Substitutions in a nanobody against an ankyrin repeat protein

The surface this nanobody covers belongs to an ankyrin repeat domain-containing protein from Gammaproteobacteria. It consists of helices bearing tyrosines and leucines, the loops beside them, and a helical stretch rich in charged side chains.

Target sequence: MFFSDFNSTWLLLNKGADINAVNNNNMNALYTADTSKARMLIKSGININNKSKLGHTALYYAHLLNDRNMMSVLMDAGIEISHKEQKRYKRYAA

Starting nanobody: QVQLQESGGGLVQAGGSLRLSCAASGSFFSIYPYGWYRQAPGKQREFVAISIGDIIKYAGSVKGRFTISRDNAKNTVYLQMNSLEPEDTAVYYCNVDIDFDPYWGQGTQVTVSA

Structure prediction before any mutation:
Amino acid sequence: MFFSDFNSTWLLLNKGADINAVNNNNMNALYTADTSKARMLIKSGININNKSKLGHTALYYAHLLNDRNMMSVLMDAGIEISHKEQKRYKRYAA
Amino acid sequence: QVQLQESGGGLVQAGGSLRLSCAASGSFFSIYPYGWYRQAPGKQREFVAISIGDIIKYAGSVKGRFTISRDNAKNTVYLQMNSLEPEDTAVYYCNVDIDFDPYWGQGTQVTVSA
Repeated sequence: MFFSDFNSTWLLLNKGADINAVNNNNMNALYTADTSKARMLIKSGININNKSKLGHTALYYAHLLNDRNMMSVLMDAGIEISHKEQKRYKRYAA
Repeated sequence: QVQLQESGGGLVQAGGSLRLSCAASGSFFSIYPYGWYRQAPGKQREFVAISIGDIIKYAGSVKGRFTISRDNAKNTVYLQMNSLEPEDTAVYYCNVDIDFDPYWGQGTQVTVSA
């Protein structure tokens, strides 16, 4: 691959491309956004409950990255929280 | 179920390089979150690097010096460690999380001498 800038593809989606476009793992732009970009995408109507090929929303990946701010943004926006996730994330339900 | 086996550790002088390998047996998908963690004696295990499909993140202390990569055909995850410092001395663990079920390797020792 001559290009190593994967984020350039996600940035182009923010410029009026299909907001719900997904990569080969069925992940939309919400999965790689920082918190300010995530708020913008949510306000613009991105599918917050999009599930990757493994059946996980962006909340699972924010948890794995230990990104408490992103988890808070997603939860405040009403992202689906599975029973497993509720057991693991109760500390963030503020 | 997955089993992980790290290799490539050893003794190296400060400024040197090592490449760690993590061979996965059982299920391997590129979207699984594969990571590297390390633990020095008497300290808590700390995050080093993670790869989740195309998403890559590093701990601040290793950013610019370490590179995580993988070879999906060989079911192997790598950690290239450059510009090693004595503070990088630790047992390095490979990890994968499968639906909130973490799997760990046995670890490989990295020792960086001054």

Of the nanobody's three binding loops, CDR1 begins against target N25, M27 and L54, CDR2 against target T32, Y61 and L65, and CDR3 against target Y60, K84 and R88. Substitutions are always in the nanobody, and target residues are identified as such. Every structure and change in binding here is computed; none is measured.

The first design applies F28Y+G53P+I55R to the starting sequence. F28 has no stable contact, G53 grazes target N25, and I55 rests on target Y31 and T32. Predicted affinity increases, and this becomes the running best. P53 now meets target M27, while R55 hydrogen-bonds to the backbone of target Y31 and lies against target T32 and L65. Proline may stiffen CDR2, and arginine adds a hydrogen-bond donor, but their contributions cannot be separated.

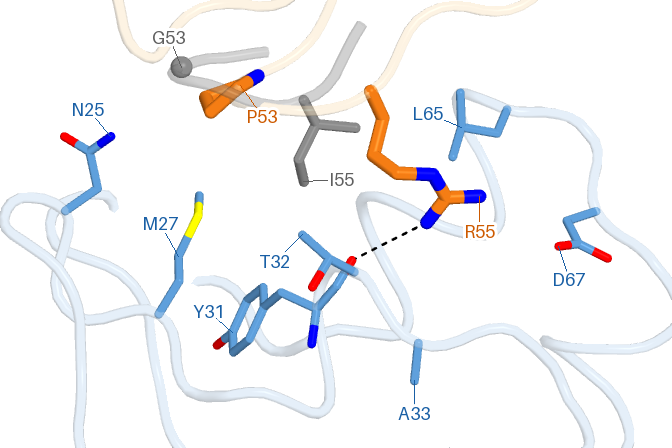
I55R and G53P near target M27, Y31, T32 and L65, with old side chains gray, new ones orange and target residues blue. Dashes in these pictures mark polar contacts in a single prediction; the text counts only contacts that most of the models share.

In D54G+K57R+I98V, the main contact at stake is that of K57, which lies against target L65 and hydrogen-bonds to its backbone; D54 and I98 only brush the target. Predicted affinity is essentially unchanged, so the running best stands. R57 keeps the bond and also reaches target N66, consistent with one long, basic side chain standing in for another.

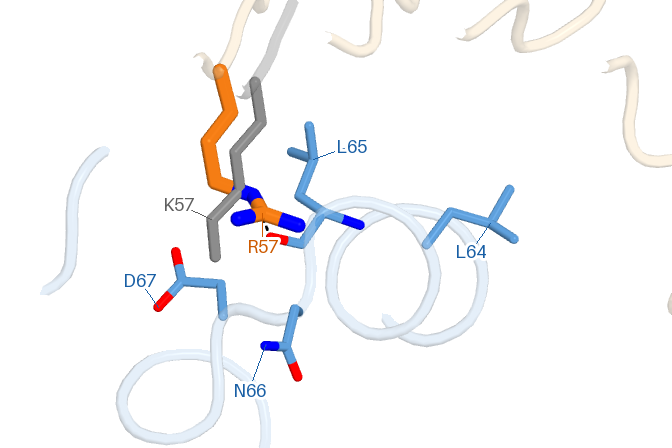
K57R beside target L65 and N66.

Y32R+P33G+D54G replaces a tyrosine on target L54, a proline on target L64 and an aspartate with only marginal contacts. The combination is computed to be strongly favorable and becomes the running best. The new residues hardly touch the target, but the I31 backbone gains a hydrogen bond to target Y61, I52 reaches target L64, and P53 meets target Y61. Removing two rings from CDR1 may let nearby residues settle closer.

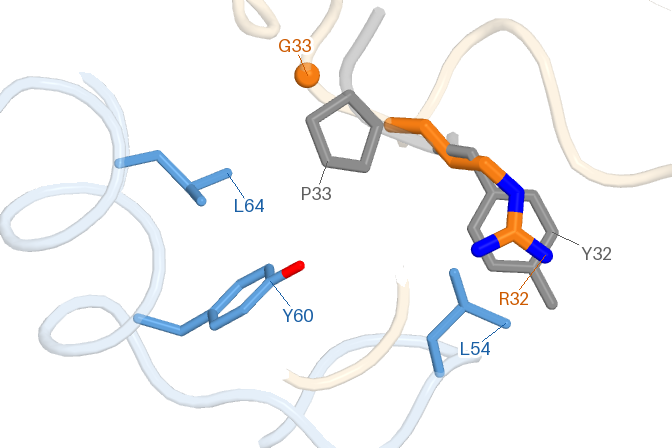
P33G and Y32R near target L54, Y60 and L64.

R55F+D97E+D99V alters three polar contacts. R55 now bonds to the backbone of target A33, D97 bonds to target Y60, and D99 bonds to target H56 and forms a salt bridge with target K84. Predicted affinity decreases sharply, and the nanobody cannot be placed reliably. Valine's inability to make the side-chain bonds of D99 is one plausible cause.

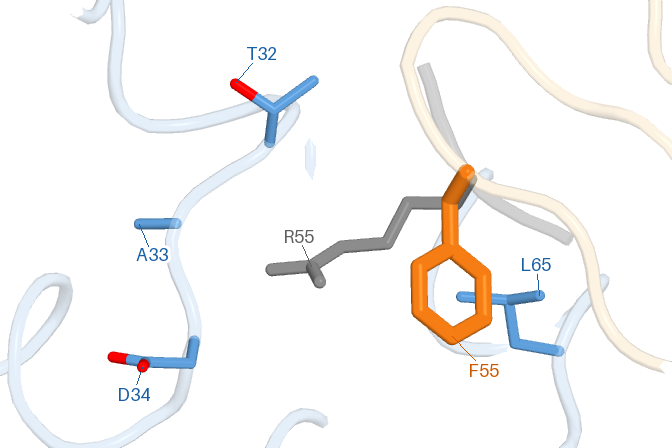
R55F near target T32, A33, D34 and L65.

I31V+R55W changes the isoleucine lying on target N25, M27 and L54, along with the arginine at target A33 and L65. This pair is computed to be highly unfavorable and is dropped. V31 keeps the backbone bond to target Y61 but loses target M27, while W55 finds target Y31, T32, D34 and L65. The ring's contacts apparently cannot offset shorter reach at position 31, lost charge at 55, or both.

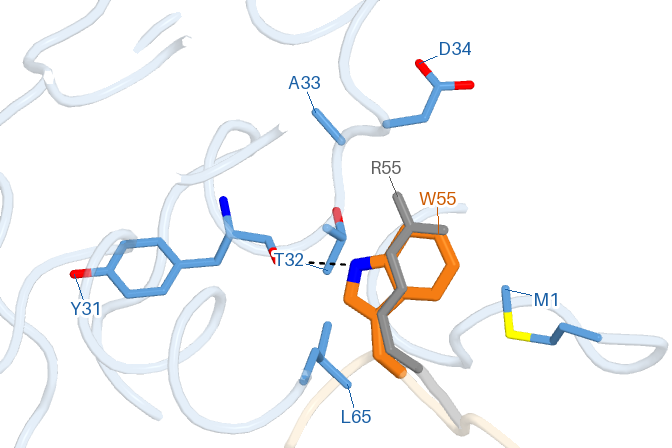
R55W among target Y31, T32, D34 and L65.

The next design is Y28I+I50V+K57Y. In the running best, Y28 rests on target L54, I50 on target L64, and K57 on target L65. A large decrease in predicted affinity follows. With no dependable model of the complex, the cause is uncertain, though both smaller packing groups and the loss of lysine could matter.

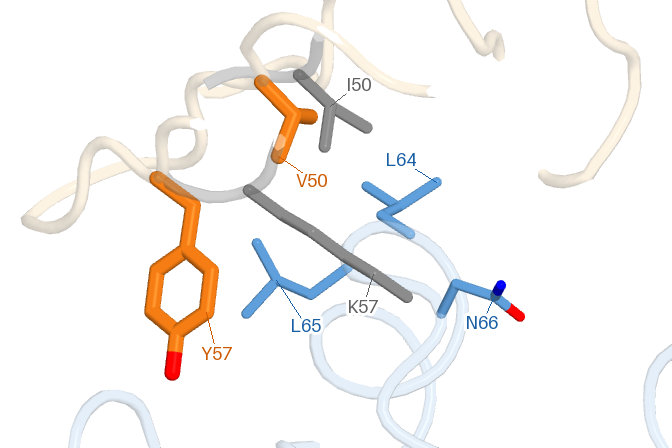
I50V and K57Y beside target L64, L65 and N66.

S30Y+I50W+D97I replaces a serine grazing target N25, the isoleucine on target L64, and the aspartate bonded to target Y60. It is computed to be very unfavorable. Y30 gains contact with target N25, but W50 scarcely meets the target leucines, I97 loses the bonds to target Y60, and D99 loses its backbone bond to target K84. Added hydrophobic bulk seems a poor exchange for hydrogen bonds that position CDR3.

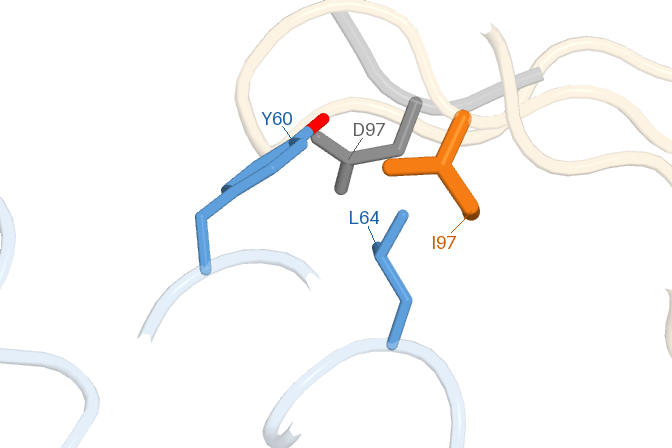
D97I next to target Y60 and L64.

S30T+I31T+P53L acts where S30 skims target N25, and I31 and P53 share target M27 and Y61. Predicted affinity decreases greatly. L53 retains proline's partners, but T31 loses target L54 and the backbone bond to target Y61, and R55 loses its bond to target A33. Threonine may be too small and polar to fill isoleucine's place.

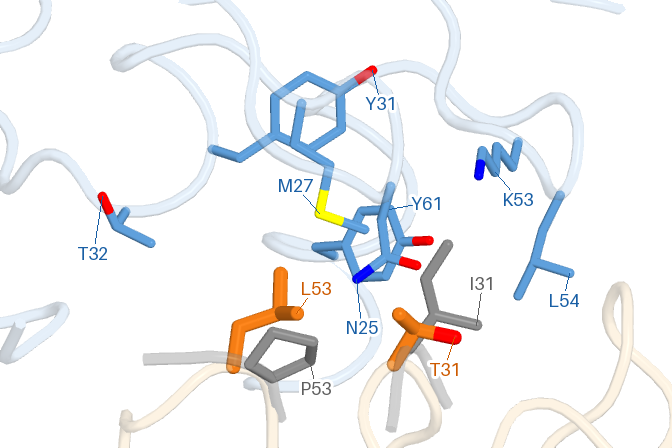
I31T and P53L among target N25, M27, L54 and Y61.

In R32V+F100D+D101Q, the outgoing R32 only grazes target L54, whereas F100 nestles among target Y60, H63, K84, E85, R88 and Y89, and D101 pairs with target R88. The result is computed to be strongly unfavorable. D100 forms its own salt bridge with target R88 but gives up the ring's other contacts, and Q101 has no lasting partner. A charge pair probably cannot replace the surface that phenylalanine buries.

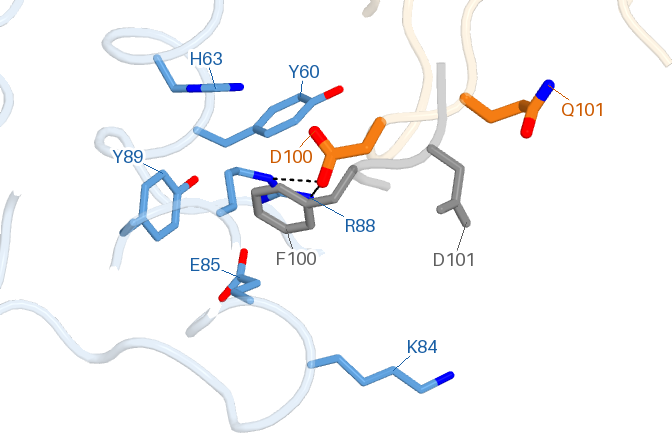
F100D and D101Q near target Y60, K84, R88 and Y89.

I52V+K57R shortens a side chain lying on target Y61, L64 and L65 and exchanges the lysine bonded to the backbone of target L65. Predicted affinity increases, and both substitutions enter the running best. Each new residue keeps the old partners, while I50 gains target L65 and R55 loses its bond to target A33. CDR2 may sit more snugly, but the contacts do not clearly explain the gain.

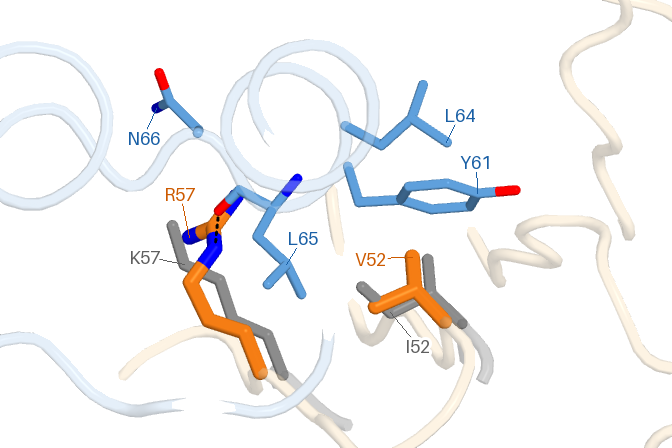
I52V and K57R against target Y61, L64 and L65.

Y28M+I98F+F100E changes the tyrosine on target L54, an isoleucine skimming target Y60, and the enclosed phenylalanine. Here predicted affinity decreases steeply. M28 adds target K53, but E100 only brushes target R88, and both D97 and D99 lose hydrogen bonds. Again an acid appears unable to do the ring's job at position 100, and the new ring at 98 makes little contact.

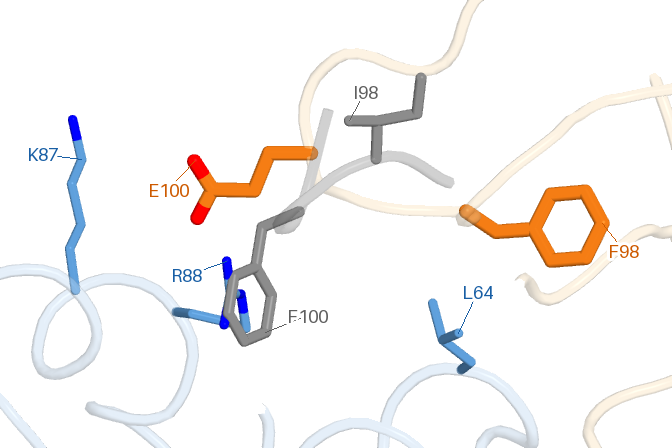
F100E and I98F near target L64, K87 and R88, with the old binder laid onto the new pose.

I31L+I50F+R57Y involves the isoleucine spanning target N25, M27 and L54, the isoleucine on target L64 and L65, and the arginine bonded to target L65. The design is computed to be unfavorable and is not kept. L31 loses target M27, F50 retains both leucines, and Y57 loses the backbone bond. Because leucine and isoleucine are the same size, shape may matter at position 31, although the missing bond could also explain the result.

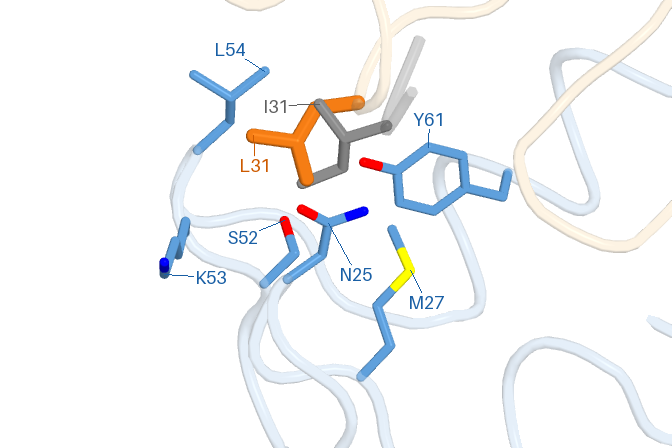
I31L among target N25, M27, L54 and Y61.

Y28I+R57M+D99H substitutes the residues that meet target L54, target L65, and target H56 and K84, respectively. Predicted affinity decreases by a wide margin, and no trustworthy placement emerges. Methionine cannot donate arginine's hydrogen bond, and histidine lacks aspartate's negative charge, so either could contribute.

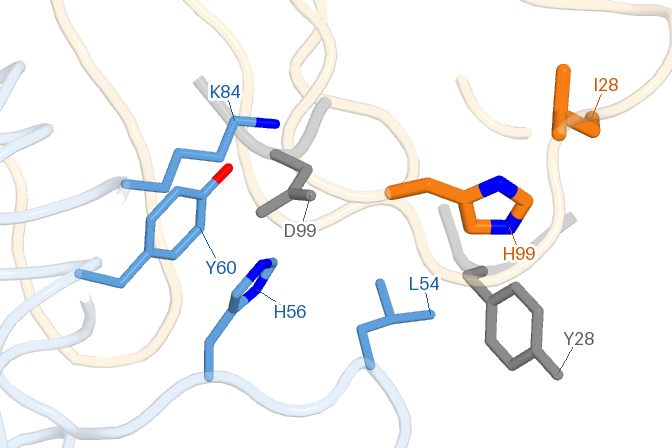
D99H and Y28I near target L54, H56, Y60 and K84, with the variant laid onto the earlier design's pose.

I56T+I98V changes two isoleucines in light contact with target L65 and Y60, respectively. The pair is computed to be about neutral, and the running best is retained. The new side chains touch the same residues just as lightly, suggesting that these positions contribute little.

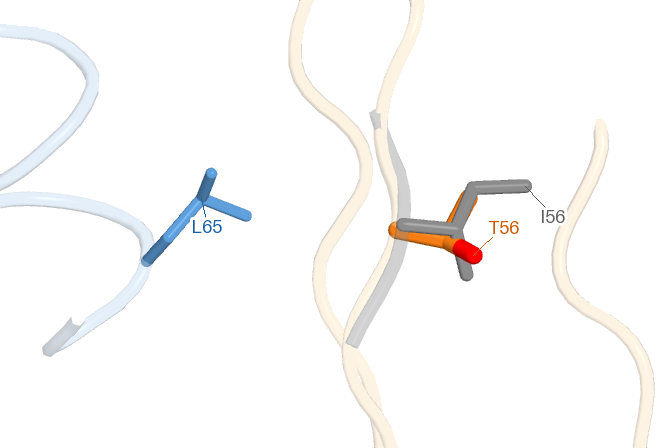
I56T beside target L65.

In R32F+V52L+D99Y, the old R32 lies on target L54, V52 on target Y61, L64 and L65, and D99 bonds to target H56, Y60 and K84. This design is computed to be highly unfavorable, and its bound position is uncertain. Larger side chains may crowd the interface, and once more the salt-bridging aspartate is gone.

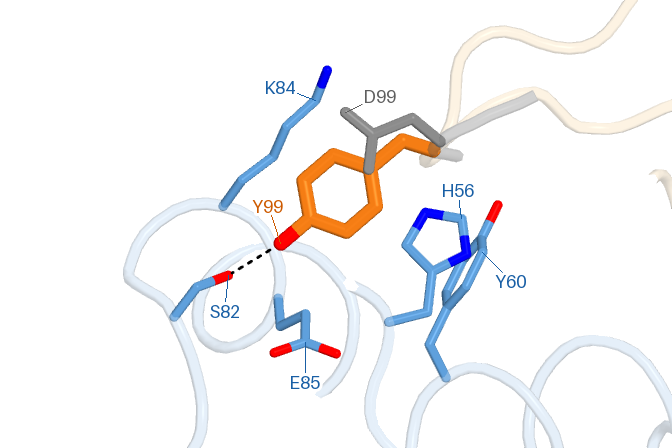
D99Y near target H56, Y60 and K84.

P53W+G54P+D97L replaces the proline on target M27 and Y61, a glycine grazing target F6 and T32, and the aspartate bonded to target Y60. Predicted affinity decreases substantially. W53 lies against target F3 and T32 instead, L97 keeps only target L64, and I31 loses its bond to target Y61. Both a displaced CDR2 and lost CDR3 hydrogen bonds are likely costs.

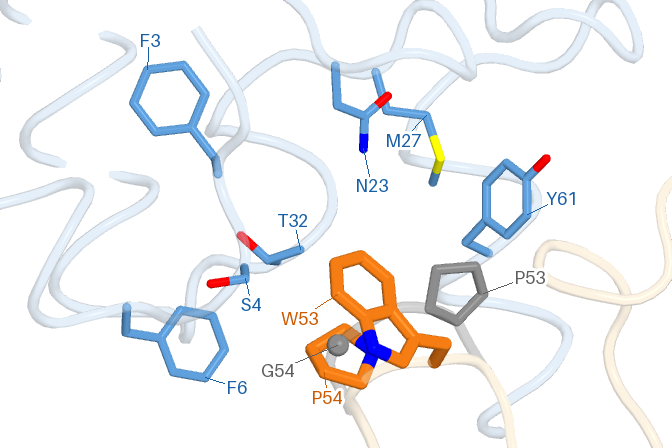
P53W and G54P among target F3, M27, T32 and Y61.

I50S+R55V+F100Y changes the isoleucine on target L64 and L65, an arginine that now forms a salt bridge with target D67, and the phenylalanine between target Y60 and Y89. The set is computed to be strongly unfavorable. Y100 keeps the ring's contacts and adds hydrogen bonds to target E85 and Y89, and S50 bonds to the backbone of target L64, but V55 has no salt bridge. New hydrogen bonds must repay the cost of shedding water, and here they may not make up for lost charge and hydrophobic surface.

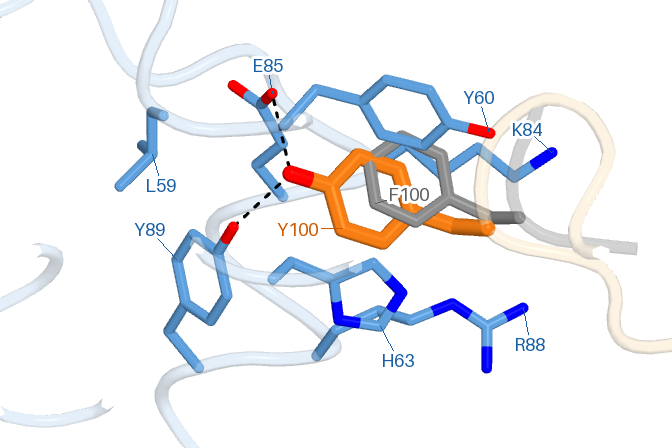
F100Y among target Y60, H63, E85, R88 and Y89.

The best design overall carries F28Y+Y32R+P33G+I52V+G53P+D54G+I55R+K57R. Its predicted affinity is far above that of the start, and its interface is modelled with confidence.

Final sequence: QVQLQESGGGLVQAGGSLRLSCAASGSYFSIRGYGWYRQAPGKQREFVAISVPGRIRYAGSVKGRFTISRDNAKNTVYLQMNSLEPEDTAVYYCNVDIDFDPYWGQGTQVTVSA

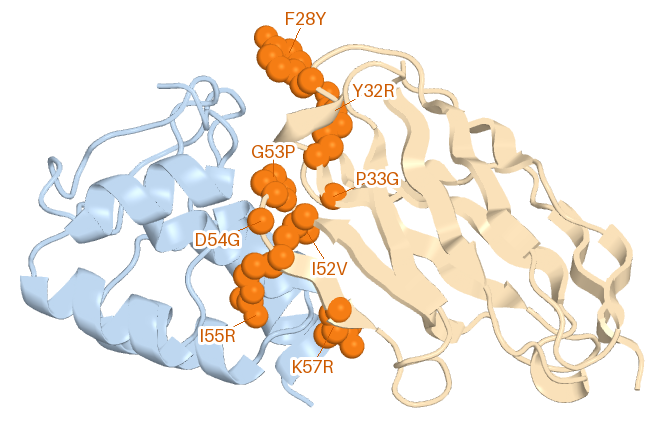
The whole final complex, with the target pale blue, the binder pale orange and side chains that differ from the start as orange spheres.

The predictions favor compact hydrophobic side chains at the center of this site: I31 across target N25, M27 and L54, I50 and V52 on target L64 and L65, and P53 on target M27 and Y61. Around them they favor long, basic residues, with R55 near target D67 and arginine or lysine at 57 bonding to the backbone of target L65. R32, G33 and G54 are favored as a group. In CDR3, the preferred arrangement has D97 bonded to target Y60, D99 paired with target H56 and K84, and the F100 ring enclosed between target Y60 and the charged helix.

Positions 56 and 98 appear to tolerate modestly smaller residues. Because the substitutions came in groups, each single-position preference is an inference. Within that limit, the predictions argue against acids at 100, replacing the aspartates at 97 or 99, removing the positive charge at 55 or 57, reshaping I31, and putting bulky side chains at 50, 52 or 53.